Designing a minibinder against a helix-turn-helix domain-containing protein

Target sequence: MDTVGSRLRFRRKQKKLTQRDVAKWAGVSASAVTQWESDLTKLSGENLILVCKCLLCSPEWLVFGTGDIENGININLISAREVPLISWVQAGNWTEVIGNPSNELVKTTRKLSDSAFALRVKGDSMTSSLELSIPEGSIVIVEPEYGFVDQANGKIVVAQTVSGGEATLKKLAIDPPYSYLIPLNPAFKPIEVNQDTNLIGIVKQIIIDL

Starting binder sequence: ERERAEFREEGMVLDLRYEDGVWRGEVNVRDRRTGAWRILLAEYPAPPSFPMFAVARLLFRLARAVAQ

Every structure and binding outcome here is a computed prediction, and none has been measured in an experiment.

Problem: Binder A65, on the helix, only grazes target S44 and V63. What does the mutation A65->W do?

Solution: Predicted affinity increases, and this variant becomes the best design so far. W65 rests against target V4, K42, S44 and V63 and hydrogen bonds to the backbone of target L43. Its large ring probably fills space that alanine leaves empty.

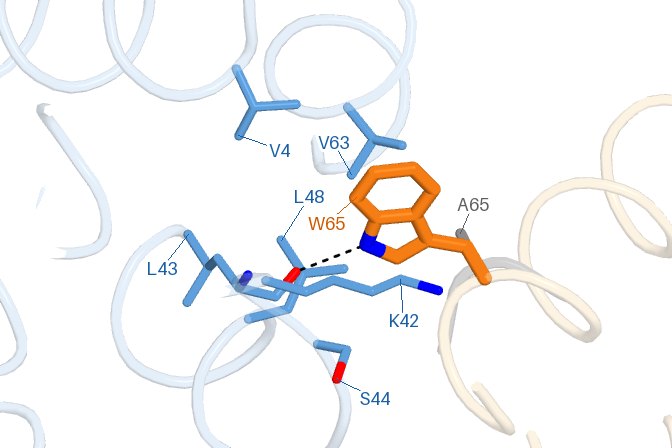
A65->W near target V4, K42, L43 and V63, with the old side chain gray, the new one orange and target residues blue. Dashes in these pictures mark polar contacts in a single prediction; the text goes by what most predictions agree on, which may be fewer bonds.

Problem: On the binder's fourth strand, R38 forms a salt bridge with target E46, and E43 makes a backbone hydrogen bond with target N74. How do R38->E and E43->F fare together?

Solution: Predicted affinity decreases, so neither is kept. E38 touches target L77, and F43 retains the backbone bond. Replacing the salt bridge with like charges may be the cost, though the two mutations are not separated.

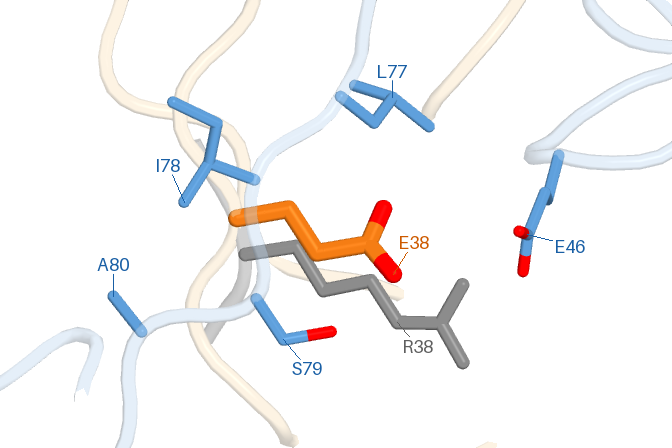
R38->E beside target E46 and L77.

Problem: Binder R38 pairs with target E46. Binder I39 bonds to the backbone of target I78 and touches I78, A80 and T109, while binder L59 meets target I73. What follows from R38->W, I39->L and L59->V?

Solution: Predicted affinity increases, and all three carry forward. W38 lies against target G45, E46, L77 and S79. L39 keeps only the backbone bond, and V59 still meets target I73. Broad aromatic packing plausibly outweighs the lost salt bridge, but this variant alone cannot assign the credit.

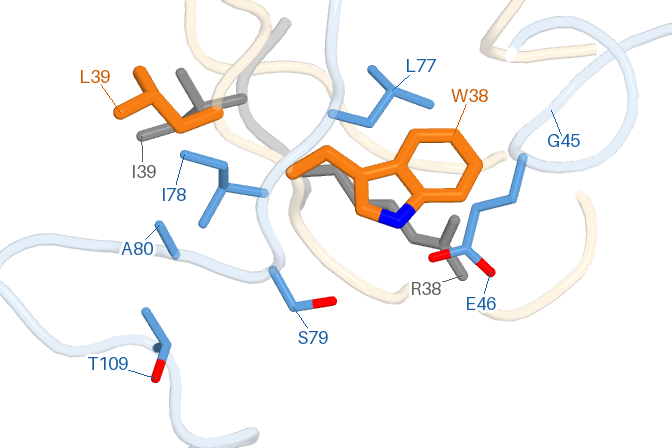
R38->W and I39->L with target E46, L77, I78 and S79.

Problem: Binder A42 lightly brushes target I73, N74 and I75, and binder L58, on the helix, contacts I73. What happens with A42->S and L58->F?

Solution: The pair decreases predicted affinity and is dropped. S42 remains a marginal contact, and F58 reaches target E60 as well as I73, but binder L62 loses I73. The bigger ring may disturb its neighbor, or serine may suit the nonpolar surroundings poorly.

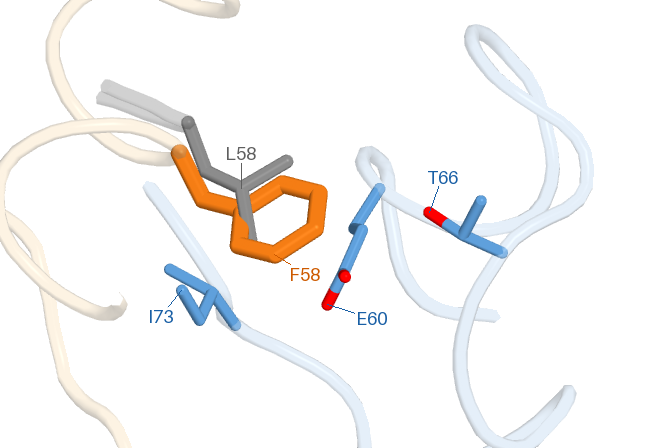
L58->F near target E60, T66 and I73.

Problem: Binder L39 bonds to the backbone of target I78. In the binder's loops, P45 skims target N71 and G72, and Q68 hydrogen bonds to target K42. What do L39->W, P45->L and Q68->W do?

Solution: Predicted affinity decreases sharply, and none is kept. W39 adds packing against target I78, L45 has no stable contact, and W68 leans on target K42 without the hydrogen bond. Binder V66 also loses target L77. These losses may contribute, but no single mutation can be blamed.

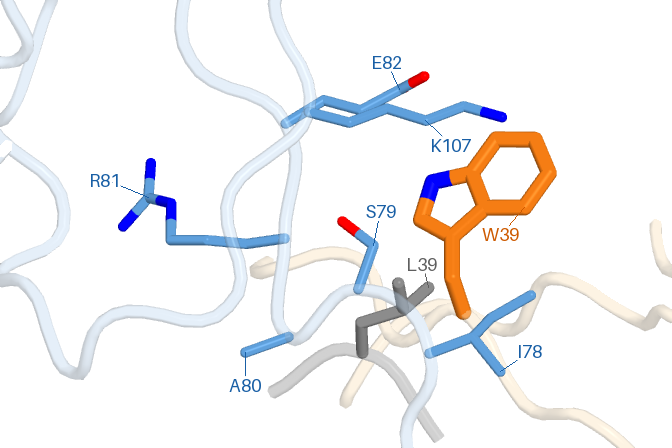
L39->W near target I78, A80 and K107.

Problem: Binder E6, on the first strand, has no lasting contact with the target. Does the charge reversal E6->R matter?

Solution: Predicted affinity is essentially unchanged, and E6 stays. Arginine makes no lasting contact either, so the position is probably too remote for its charge to count.

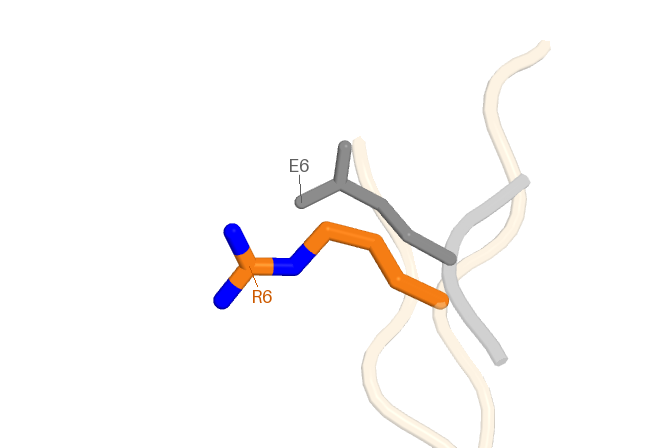
E6->R, with no target residue near enough to show.

Problem: Binder F50 sits in a loop without a stable target contact. On the helix, binder V66 touches target G45 and L77 and makes a backbone hydrogen bond with G45. What is the effect of F50->V and V66->L?

Solution: An increase in predicted affinity makes this the best design so far. L66 gives up the backbone bond but covers target S44, G45 and L77, while V50 stays out of contact. Leucine's longer reach is a plausible cause, although contacts shift elsewhere too and an indirect effect of V50 is possible.

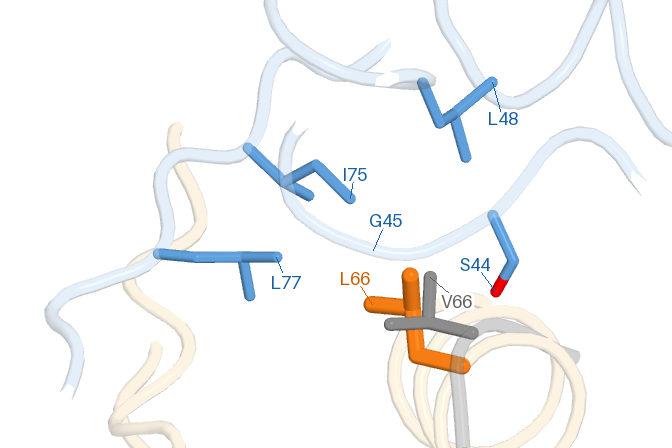
V66->L near target S44, G45 and L77, with the old binder overlaid on the new pose.

Problem: Binder E43 pairs through its backbone with target N74. Binder W65 now contacts target V4, K42 and V63, with hydrogen bonds to K42 and L43. How does a variant with E43->H and W65->S compare?

Solution: It shows a large decrease in predicted affinity and is set aside. H43 preserves the backbone pairing, whereas S65 keeps only the bond to target K42. Losing the tryptophan's packing and its bond to target L43 is the likeliest explanation.

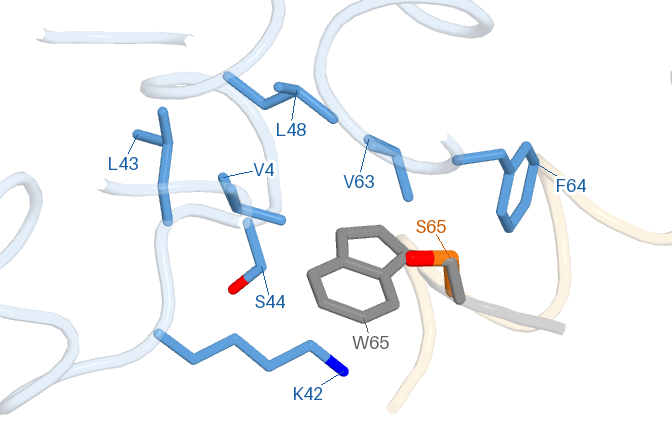
W65->S among target V4, K42, L43 and V63.

Problem: Binder R4 has no persistent target contact. Binder L39 and L41 both touch target I78 and bond to the backbones of I78 and N76, respectively. What comes of R4->F, L39->F and L41->M?

Solution: Predicted affinity decreases, and the three are discarded. F4 makes no contact, M41 keeps leucine's interactions, and F39 even adds target T109. The contacts do not explain this result.

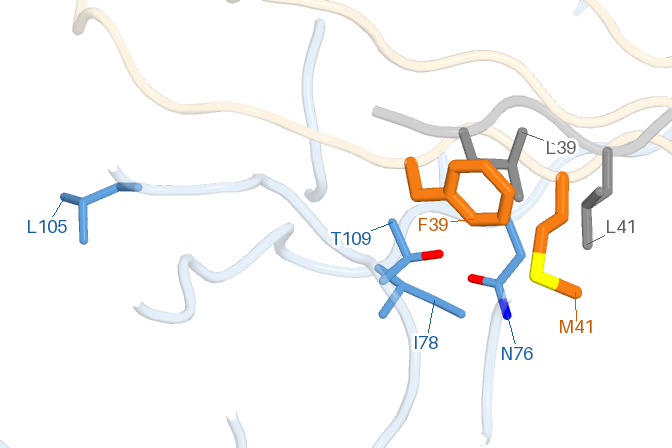
L39->F and L41->M with target N76, I78 and T109.

Problem: Binder W38 now lies on target L77 and S79. What happens when W38->R alone restores the starting residue?

Solution: The reversal decreases predicted affinity, so W38 remains. R38 regains the salt bridge with target E46 and still touches L77 and S79. As the only mutation, it shows that tryptophan is preferred here, perhaps because a rigid ring covers this patch better than a flexible, charged chain.

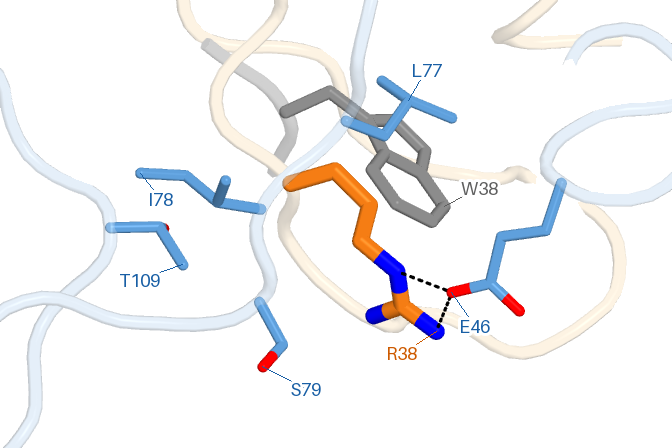
W38->R beside target E46, L77 and S79.

Problem: Binder Y44 rests on target G72 and I73. Binder W65 contacts target V4, K42 and V63 and bonds to K42 and L43. What do Y44->K and W65->F bring?

Solution: Predicted affinity decreases steeply, and both are left behind. K44 holds only target I73. F65 touches target K42, S44, L48 and V63 but loses V4 and the bond to L43. Phenylalanine lacks tryptophan's ring NH and some of its reach, which may matter, though K44 could share the blame.

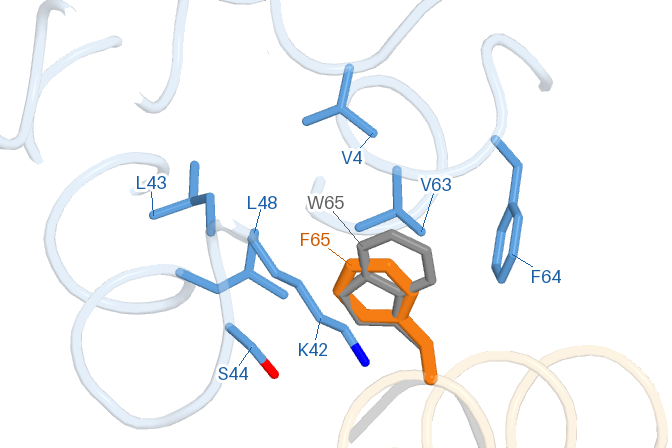
W65->F near target V4, L43, L48 and V63.

Problem: Binder W38 covers target L77 and S79, binder W65 sits against target V4, K42 and V63, and binder L66 meets target S44, G45 and L77. What results from W38->R, W65->L and L66->H?

Solution: There is a large decrease in predicted affinity, and nothing carries forward. The binder can no longer be placed reliably on the target, so new contacts cannot be read. Changing these hydrophobic residues together probably removes too much packing.

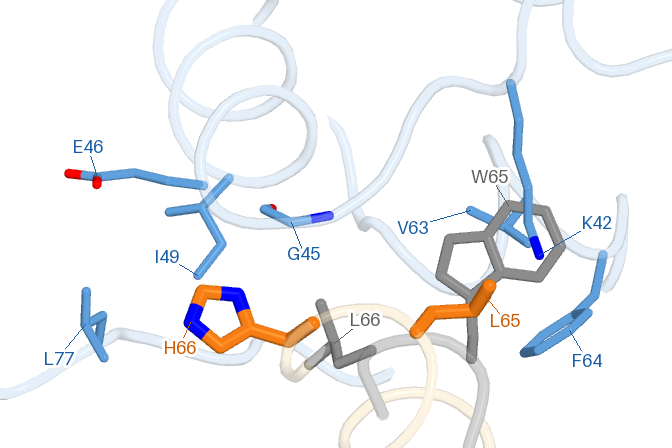
W65->L and L66->H with target K42, G45, V63 and L77.

Problem: Binder L39 touches target I78 and bonds to its backbone, while binder L62, on the helix, nestles against target P59, F64 and I73. How do L39->W and L62->G affect the design?

Solution: Predicted affinity decreases greatly, and the variant is rejected. Its modelled placement is too uncertain to interpret. Glycine removes a nonpolar side chain and tends to destabilize helices, making it a reasonable suspect, but W39 also appears in an earlier steep decrease.

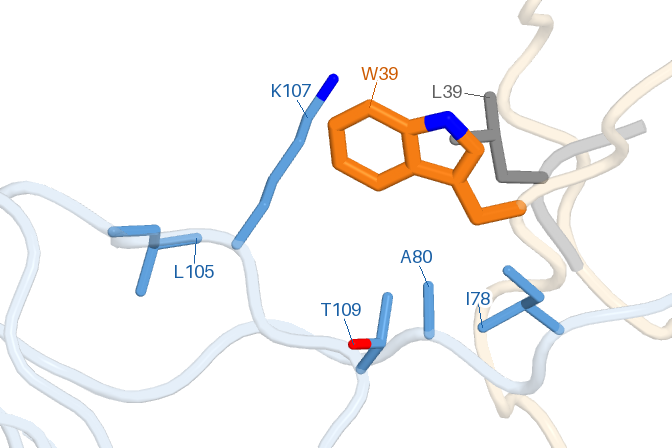
L39->W near target I78, A80 and T109.

Problem: Binder R61, on the helix, lies against target F64. What does R61->M do?

Solution: Methionine decreases predicted affinity, so R61 is retained. M61 still meets target F64, while binder L62 shifts from target I73 to I75. That shift may be costly, or arginine's flat, charged end may suit the aromatic ring better.

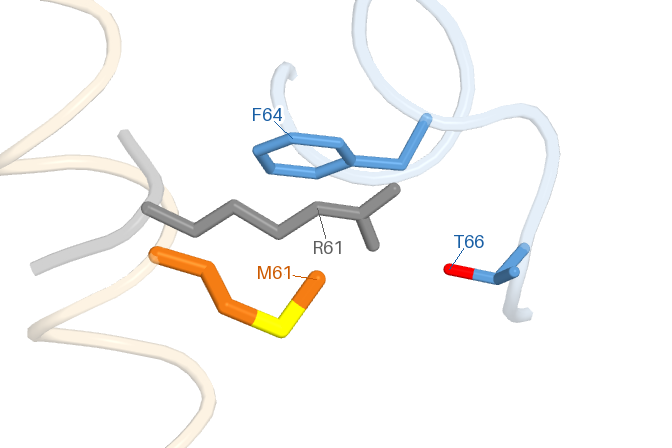
R61->M beside target F64 and T66.

Problem: Binder L58 now contacts target E60 and I73. How does L58->M fare?

Solution: Predicted affinity decreases, and L58 stays. M58 adds target F64, but binder A42 and L62 both lose target I73. The earlier variant with F58 also separates L62 from I73, suggesting that leucine fits here with less disturbance to its neighbors.

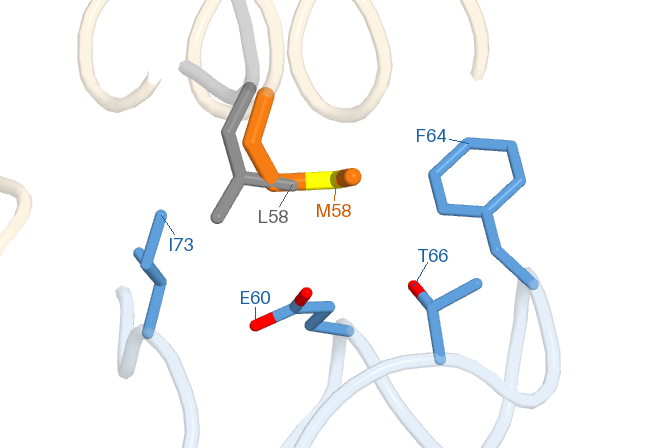
L58->M among target E60, F64 and I73.

Problem: Binder W38 touches target L77 and S79, and binder L39 contacts target I78 through both side chain and backbone. What if W38->R and L39->I restore both starting residues?

Solution: Together they decrease predicted affinity and are not adopted. R38 touches only target L77, with no salt bridge, while I39 adds target A80. The outcome matches that of W38->R alone, so isoleucine apparently cannot make up for the missing ring.

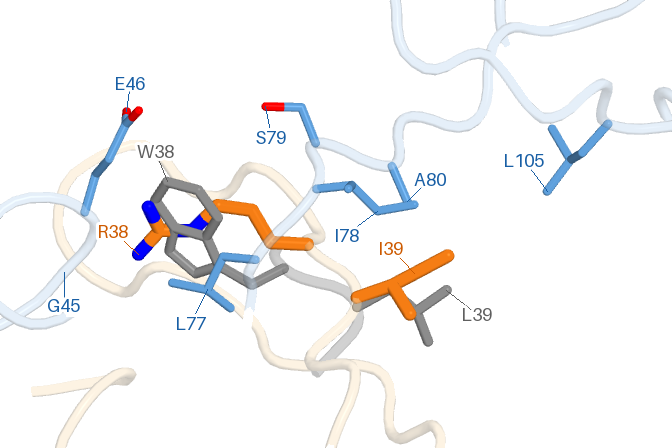
W38->R and L39->I with target E46, L77, I78 and A80.

Problem: Binder D15 and E26, on the second and third strands, make no sustained target contact. What is the effect of D15->N and E26->K?

Solution: Predicted affinity holds about level, and the best design so far stands. Neither new residue engages the target, which probably explains why the shift toward positive charge matters so little.

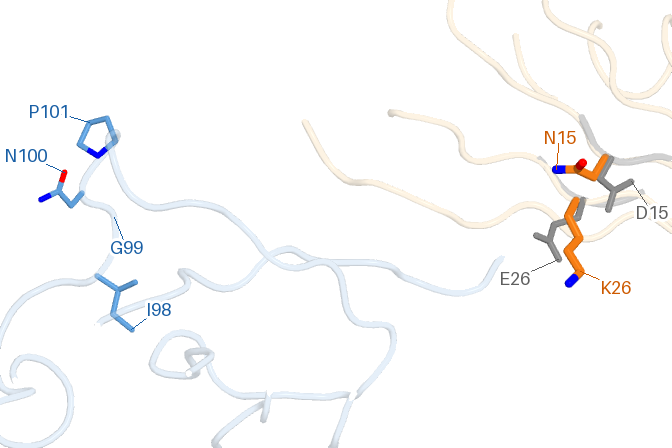
D15->N and E26->K, with target I98, G99, N100 and P101.

The best design overall carries R38->W, I39->L, F50->V, L59->V, A65->W and V66->L. Its predicted affinity is far higher than that of the start, and its interface is modelled with confidence.

Final binder sequence: ERERAEFREEGMVLDLRYEDGVWRGEVNVRDRRTGAWWLLLAEYPAPPSVPMFAVARLVFRLARWLAQ

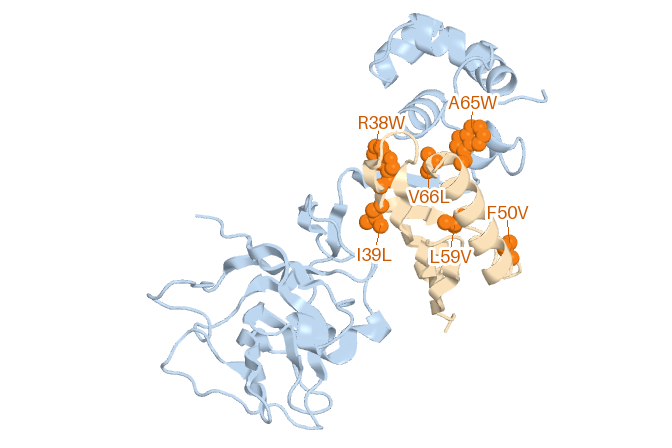
The final complex, with the target pale blue, the binder pale orange and side chains that differ from the start as orange spheres.

The predictions favor a binder that holds this target with a strand and a helix. Along the strand, binder W37, L39, L41 and E43 make backbone hydrogen bonds with target A80, I78, N76 and N74. Between them, binder L40, A42 and Y44 supply nonpolar surface for target L77, I75 and I73. At binder position 38, tryptophan over target L77 and S79 is favored above arginine, even when arginine forms a salt bridge.

On the binder's helix, the clearest preference is for tryptophan at 65, which reaches target V4 and V63 and bonds to the backbone of L43. Leucine at 58 and arginine at 61 are each favored over methionine. Binder L62, against target P59, F64 and I73, and binder L66, against target S44, G45 and L77, also appear well suited, though their evidence comes from combined mutations.

The predictions argue against replacing either added tryptophan and against helix mutations that draw binder L62 away from target I73. More tentatively, they disfavor aromatic residues at binder position 39, lysine at 44 and glycine at 62. Changes of charge away from the interface offer no predicted gain.